# Design review: a minibinder for the Irs4 EH domain

The starting design is a 67-residue, four-helix minibinder that lies across the helices of its target, the EH domain of Increased rDNA silencing protein 4 from Yarrowia lipolytica. All structures and outcomes here come from computation, and no affinity has been measured.

Target sequence: MSGENIGNDDVVVSDQNDAVHGYIVSRLWRRSRLPDERLSDIWELVDRCNDGTLDREGFLVGMWLVDQCLYGRKLPNKVDPRVWGSVGRL

Starting design: SESEEEAEEALRSLLSRGPFRRVFERIVDKLSDPKKGEEVLKIIEKKLDKAEPRGYIAALSEAVDAV

Structure prediction before any mutation:
């Protein structure tokens, strides 16, 4: 229980340095040449922090979805929990 | 069941691109650094500006080796 961090306006976690700021994610993903609307869809699918960052898993799945879109595949309505479980091992 | 097939395909795709997965891991490690992340991004962007659009992931892999 992390009671001392109650009321923090960020994610209630201790030392996690795996989050990537959304500003960085946006610039990186735009270089893929995918339309902004597609990139926004990908962000919504993988954004679990709701704090303007992507955690490690969100970034990894997000990059995978960018790659899938570049190969012409359509986005799923929801990322399957088994995908999240797979990336979480790393 | 269509959902399950898509999820299984997605998982297979991720695992079959093992070296590609390592690139993503290195990228997140460097970009999440609060002191160096933006500098790393600028280096990556320079490499991506020189790459052909359809080579985004390959160019990204090359750029990670430079950082």
């Amino acid at each position: 229980m992390s009671g001392e961090n109650i009321g923090n306006d960020d994610v209630v976690v201790s030392d996690q340095n795996d989050a990537v700021h959304g500003y960085i994610v946006s610039r990186l993903w735009r270089r893929s040449r995918l339309p902004d609307e597609r990139l926004s869809d990908i962000w919504e699918l993988v954004d679990r922090c709701n704090d303007g960052t992507l955690d490690r898993e969100g970034f990894l799945v997000g990059m995978w979805l960018v790659d899938q879109c570049l190969y012409g595949r359509k986005l799923p309505n929801k990322v399957d929990p088994r995908v999240w479980g797979s990336v979480g091992r790393l | 069941s269509e959902s399950e097939e898509e999820a299984e395909e997605a998982l297979r795709s991720l695992l079959s691109r093992g070296p590609f997965r390592r690139v993503f891991e290195r990228i997140v490690d460097k970009l999440s650094d609060p002191k160096k992340g933006e500098e790393v991004l600028k280096i990556i962007e320079k490499k991506l500006d020189k790459a052909e659009p359809r080579g985004y992931i390959a160019a990204l892999s090359e750029a990670v080796d430079a950082v």

Target residues are labelled as such; all others belong to the binder. Helix 2 lays F24, I27, V28 and L31 along a hydrophobic surface formed by target V20, I24, F59, L60 and M63. On helix 3, E38, E45 and D49 form salt bridges with the target's R27 and R31. Y56 on helix 4 nestles among target R31, S32, M63, V66 and L70 and hydrogen bonds to the backbone of target L28, while L14 on helix 1 rests on target W64.

Each variant is made from, and compared with, the best design so far, called the working design.

## 1. E4H/L48F

E4H/L48F is predicted to bind far worse than the starting design. E4 on helix 1 only grazes target R82, whereas L48 on helix 3 lies against target R31. A rigid phenyl ring may fit poorly beside that arginine, but the variant has no reliable placement on the target, and neither substitution can be singled out.

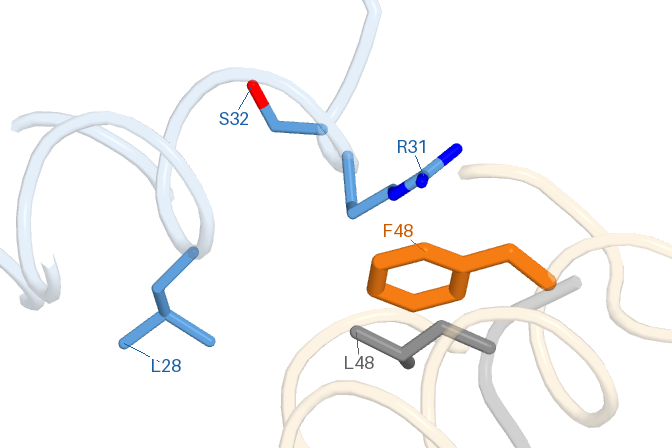
L48F beside target L28, R31 and S32, with the old side chain gray, the new one orange and target residues blue. The close-ups each come from a single predicted structure, whose polar contacts are dashed; the description keeps to bonds found in a majority of the models.

## 2. I44W/E45Y

I44W/E45Y is expected to hurt binding badly. On helix 3, I44 has only a marginal contact with target L28, and E45 pairs with target R27 and R31. The substitutions add considerable bulk and remove a complementary charge. Either could matter, but the modelled complex is too uncertain to tell.

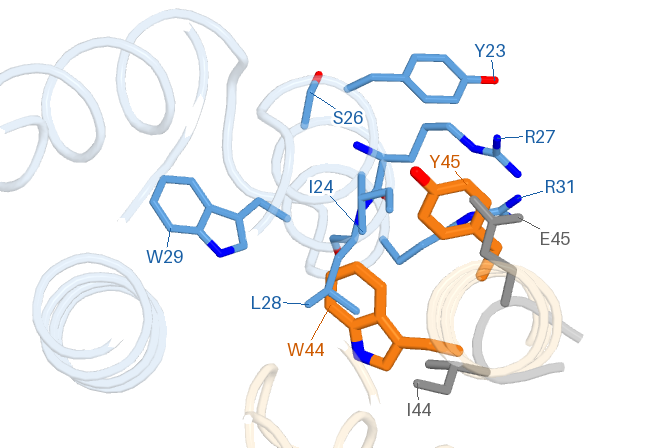
I44W/E45Y laid onto the earlier design's pose, near target R27, L28 and R31.

## 3. S3D/I27N

S3D/I27N is predicted to weaken binding greatly. S3 on helix 1 makes no lasting target contact, while I27 on helix 2 leans on target F59. No dependable pose emerges, though placing a polar amide against an aromatic ring seems the likelier problem.

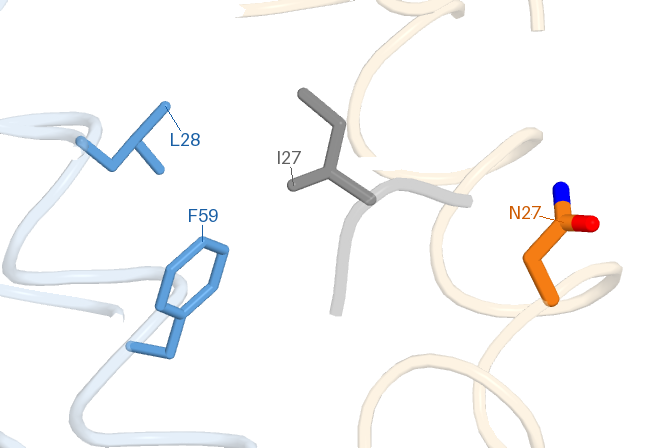
I27N laid onto the earlier design's pose, with target L28 and F59.

## 4. E8Q/E45R

With E8Q/E45R, predicted binding is far worse. E8 on helix 1 merely brushes target R82, but reversing the charge at position 45 puts an arginine where glutamate bridges target R27 and R31. Repulsion is a plausible cause, although there is no trustworthy pose to confirm it.

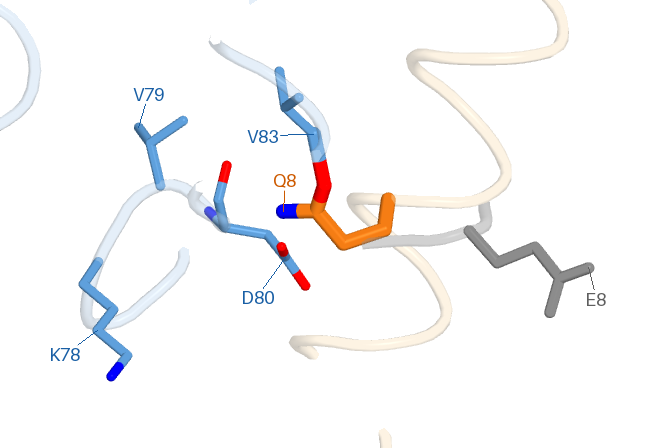
E8Q with target K78, V79, D80 and V83.

## 5. L11A/G37R

L11A/G37R is predicted to bind better and becomes the working design. G37 on helix 3 hardly reaches target I24, whereas the long arginine side chain lies against both target Y23 and I24. On helix 1, L11 skims target V83, and the smaller alanine lightly touches target W64 and V83.

The binder shifts, bringing L15 onto target L90 and F20 onto target L60 and M63. F24 leaves target M63, V28 leaves target F59, and D29 moves away from the like charge of target D18. The gain may come from the arginine's reach, the room left by alanine, or both.

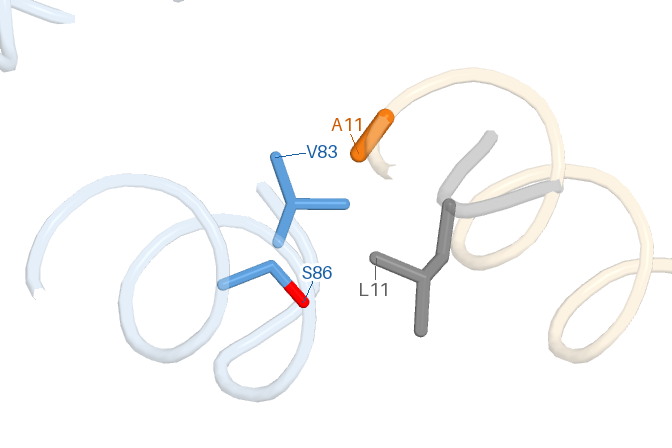
L11A with target V83 and S86.

## 6. A10W/L41E

A10W/L41E is predicted to bind far worse than the new working design. There, A10 on helix 1 sits against target W64, and L41 on helix 3 against target R27. Tryptophan may crowd the first site, and glutamate gives up nonpolar surface at the second, despite the nearby positive charge. The variant cannot be placed well enough to check either idea.

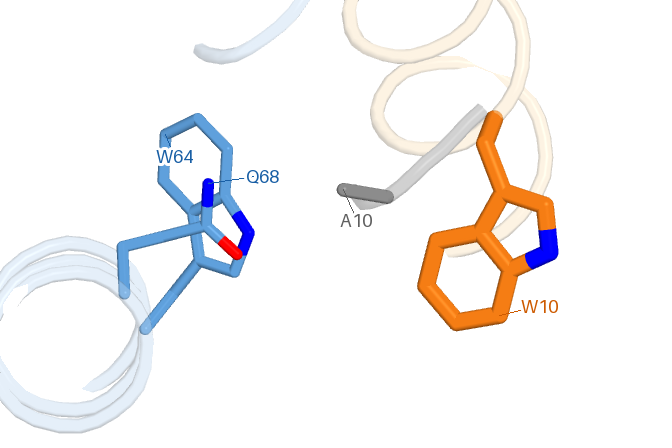
A10W laid onto the earlier design's pose, with target W64 and Q68.

## 7. A10F/I27D

A10F/I27D is expected to hurt binding. F10 extends alanine's contact with target W64 to target M63 and D67, though L14 loses its hold on that tryptophan. Meanwhile, D27 keeps none of isoleucine's packing against target V20, L28 and F59. Together with variant 3, this suggests that position 27 needs a hydrophobic side chain.

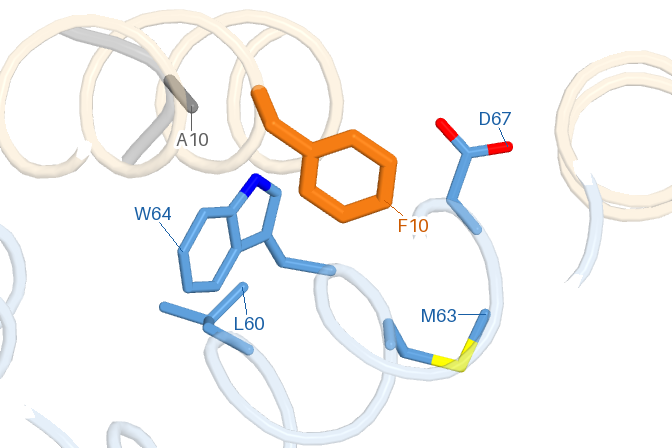
A10F with target L60, M63, W64 and D67, the old binder laid onto the new pose.

## 8. L31A/E45F

L31A/E45F leaves predicted binding about the same and is not carried forward. Shortening L31 removes its contact with target I24, which I27 picks up. F45 gives up the salt bridge to target R27 but spreads across target R27, L28 and R31. The new packing may offset the losses, so this salt bridge appears replaceable, at least alongside L31A.

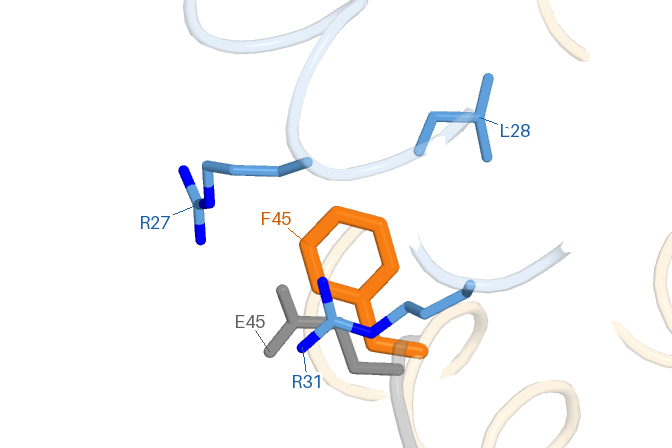
E45F with target R27, L28 and R31.

## 9. A7T/D49Q

A7T/D49Q is predicted to weaken binding. On helix 1, A7 rests on target W64, but in the shifted pose threonine only grazes target R82. On helix 3, D49 has a salt bridge to target R31 and a backbone hydrogen bond to target R33; neutral glutamine retains just a faint touch on the latter. Either loss could explain the decline.

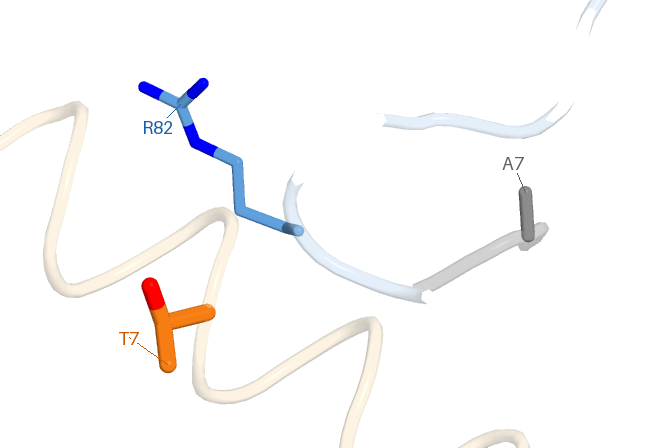
A7T with target R82, the old binder laid onto the new pose.

## 10. V23A/E38K

For V23A/E38K, the prediction is much weaker binding. V23 on helix 2 loses only a slight contact with target F59. E38 hydrogen bonds to target Y23 and pairs with target R27, while lysine does neither, and the binder moves. Reversing a charge beside an arginine looks the more costly change, though it is not tested alone.

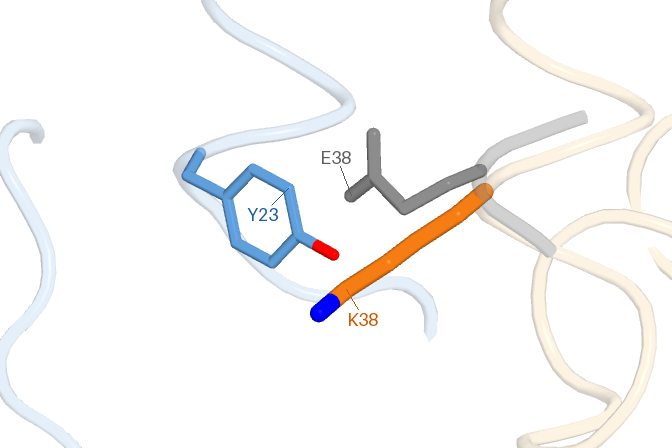
E38K with target Y23, the old binder laid onto the new pose.

## 11. S16N/F20Y

S16N/F20Y is predicted to strengthen binding, and both substitutions join the working design. On helix 1, N16 reaches target L90, where serine has no stable partner. On helix 2, the ring at position 20 moves from target L60 and M63 to target M63 and W64, with no hydrogen bond to the target evident for the new hydroxyl. Elsewhere, R54 gains a backbone hydrogen bond to target Y71, and F24 leaves target A19 and D55. The benefit could arise from either substitution.

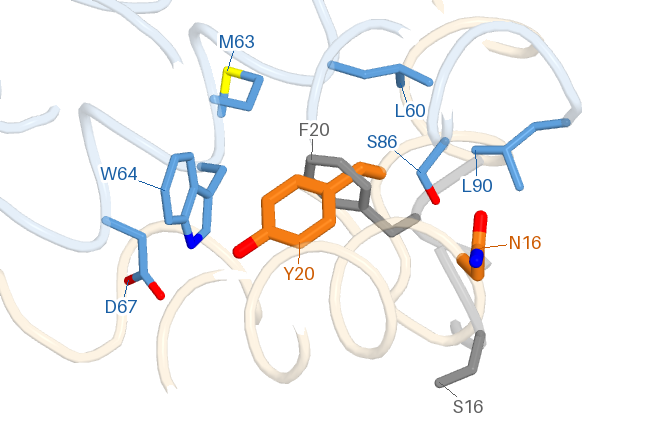
S16N/F20Y with target L60, M63, W64 and L90.

## 12. A11F/S32I

A11F/S32I is predicted to bind far worse. F11 adds target V83 and V87 to alanine's contact with target W64, and I32 on helix 2 finds target N17 and D18, where serine makes no steady contact. However, the pose shifts, pulling Y20 off target M63 and W64 and V23 off target F59. The local gains seem to come at the expense of central packing.

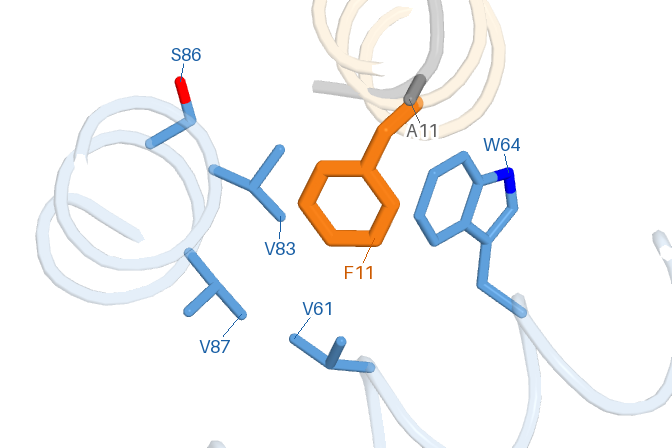
A11F with target W64, V83 and V87.

## 13. R21W/E45Y

R21W/E45Y is expected to hurt binding severely. R21 on helix 2 lies against target R56 despite their like charges, whereas tryptophan engages target L60, W64 and V87. Y45 touches target R27 but loses glutamate's salt bridge there and its packing with target R31. The binder again moves and Y20 and V23 lose their partners, which may outweigh the new hydrophobic contacts.

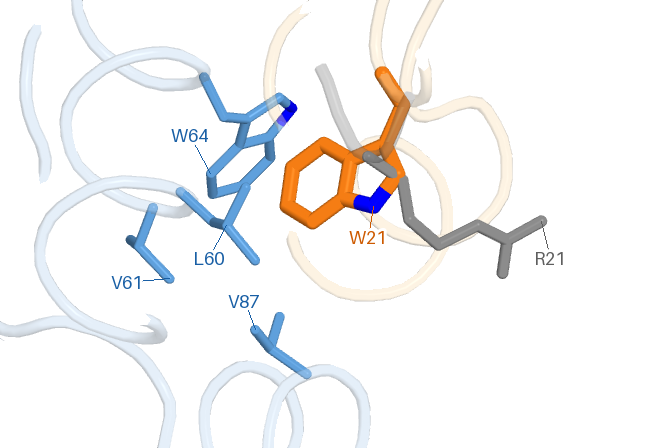
R21W with target L60, W64 and V87, the old binder laid onto the new pose.

## 14. F24N/A51F

A large loss of binding is predicted for F24N/A51F. F24 on helix 2 sits among target D18, V20, R56 and F59, a space that small, polar asparagine would probably fill poorly. A51, in the loop before helix 4, makes a backbone hydrogen bond to target R33 that extra bulk might disturb. The variant's own contacts remain unresolved.

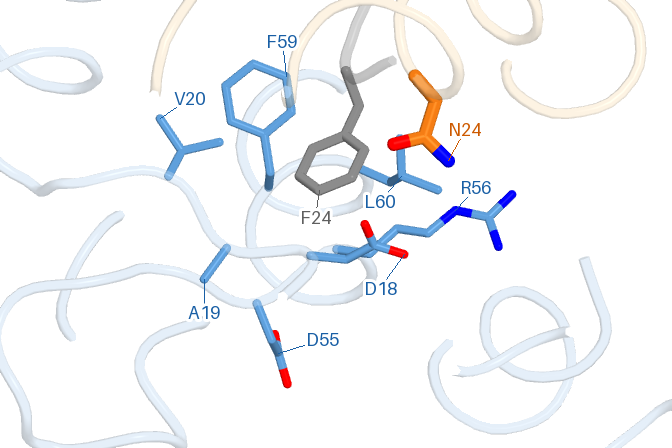
F24N laid onto the earlier design's pose, near target D18, V20, R56 and F59.

## 15. E8R/L48Q

E8R/L48Q is predicted to weaken binding sharply. In the working design, E8 forms a salt bridge with target R82 while lying near target D80, so arginine would exchange one like-charge neighbour for another. L48 covers part of target R31 and makes a backbone hydrogen bond to target R33. No reliable pose results, but alongside variant 1 this hints that leucine's shape and nonpolar character both matter.

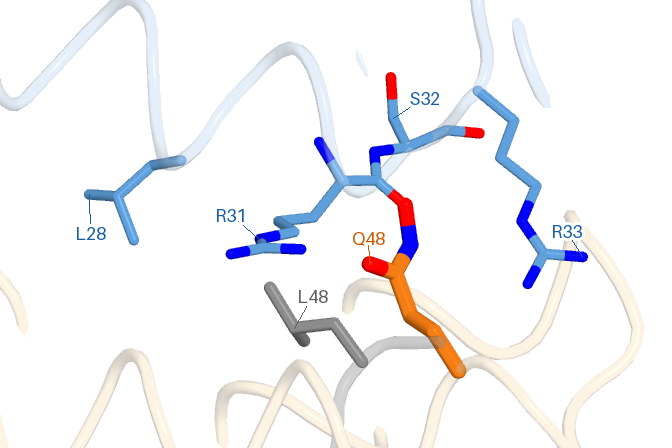
L48Q with target L28, R31, S32 and R33.

## 16. A11F/I57R

A11F/I57R is predicted to bind worse and is set aside. On helix 4, R57 turns isoleucine's packing against target D67 into a salt bridge. Position 11 trades target W64 for target R82 and V83, and as the binder shifts, Y20 loses target M63 and V23 loses target F59. Both A11F variants show these last two losses, which points to bulk at position 11 and leaves the value of I57R open.

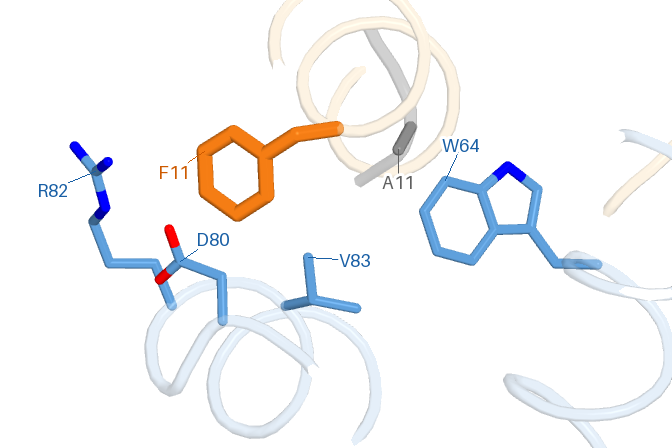
A11F with target W64, D80, R82 and V83.

## The final design and what the target favors

The best design is variant 11, which carries L11A/S16N/F20Y/G37R. It is predicted to bind far better than the start, with a confidently modelled interface.

Final design: SESEEEAEEAARSLLNRGPYRRVFERIVDKLSDPKKREEVLKIIEKKLDKAEPRGYIAALSEAVDAV

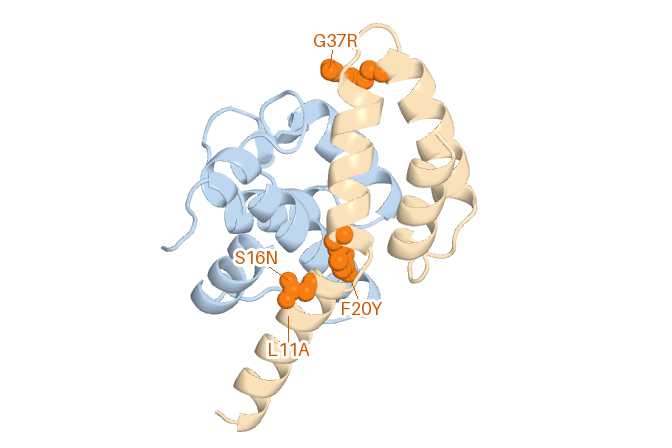
The final complex, with the target pale blue, the binder pale orange and side chains that differ from the start as orange spheres.

Because substitutions come in pairs, preferences at single positions are inferences. The predictions favor a hydrophobic centre on helix 2: aromatic Y20 against target M63 and W64, with aromatic F24 and aliphatic I27 over target V20 and F59. Y56 on helix 4 also packs broadly, although no variant tests it. On helix 1, they favor small side chains at positions 7, 10 and 11 near target W64, with N16 reaching target L90.

On helix 3, the favored pattern is a long side chain at 37 against target I24, acids at 38 and 49 facing target R27 and R31, and leucines at 41 and 48 along those same arginines. Position 45 accepts glutamate or, with L31A, phenylalanine, whereas variants carrying tyrosine there fare badly.

The predictions argue against polar residues at 24 and 27, positive charges at 38 and 45, and large aromatics at 10, 11 and 21, where added contacts come with the loss of existing packing.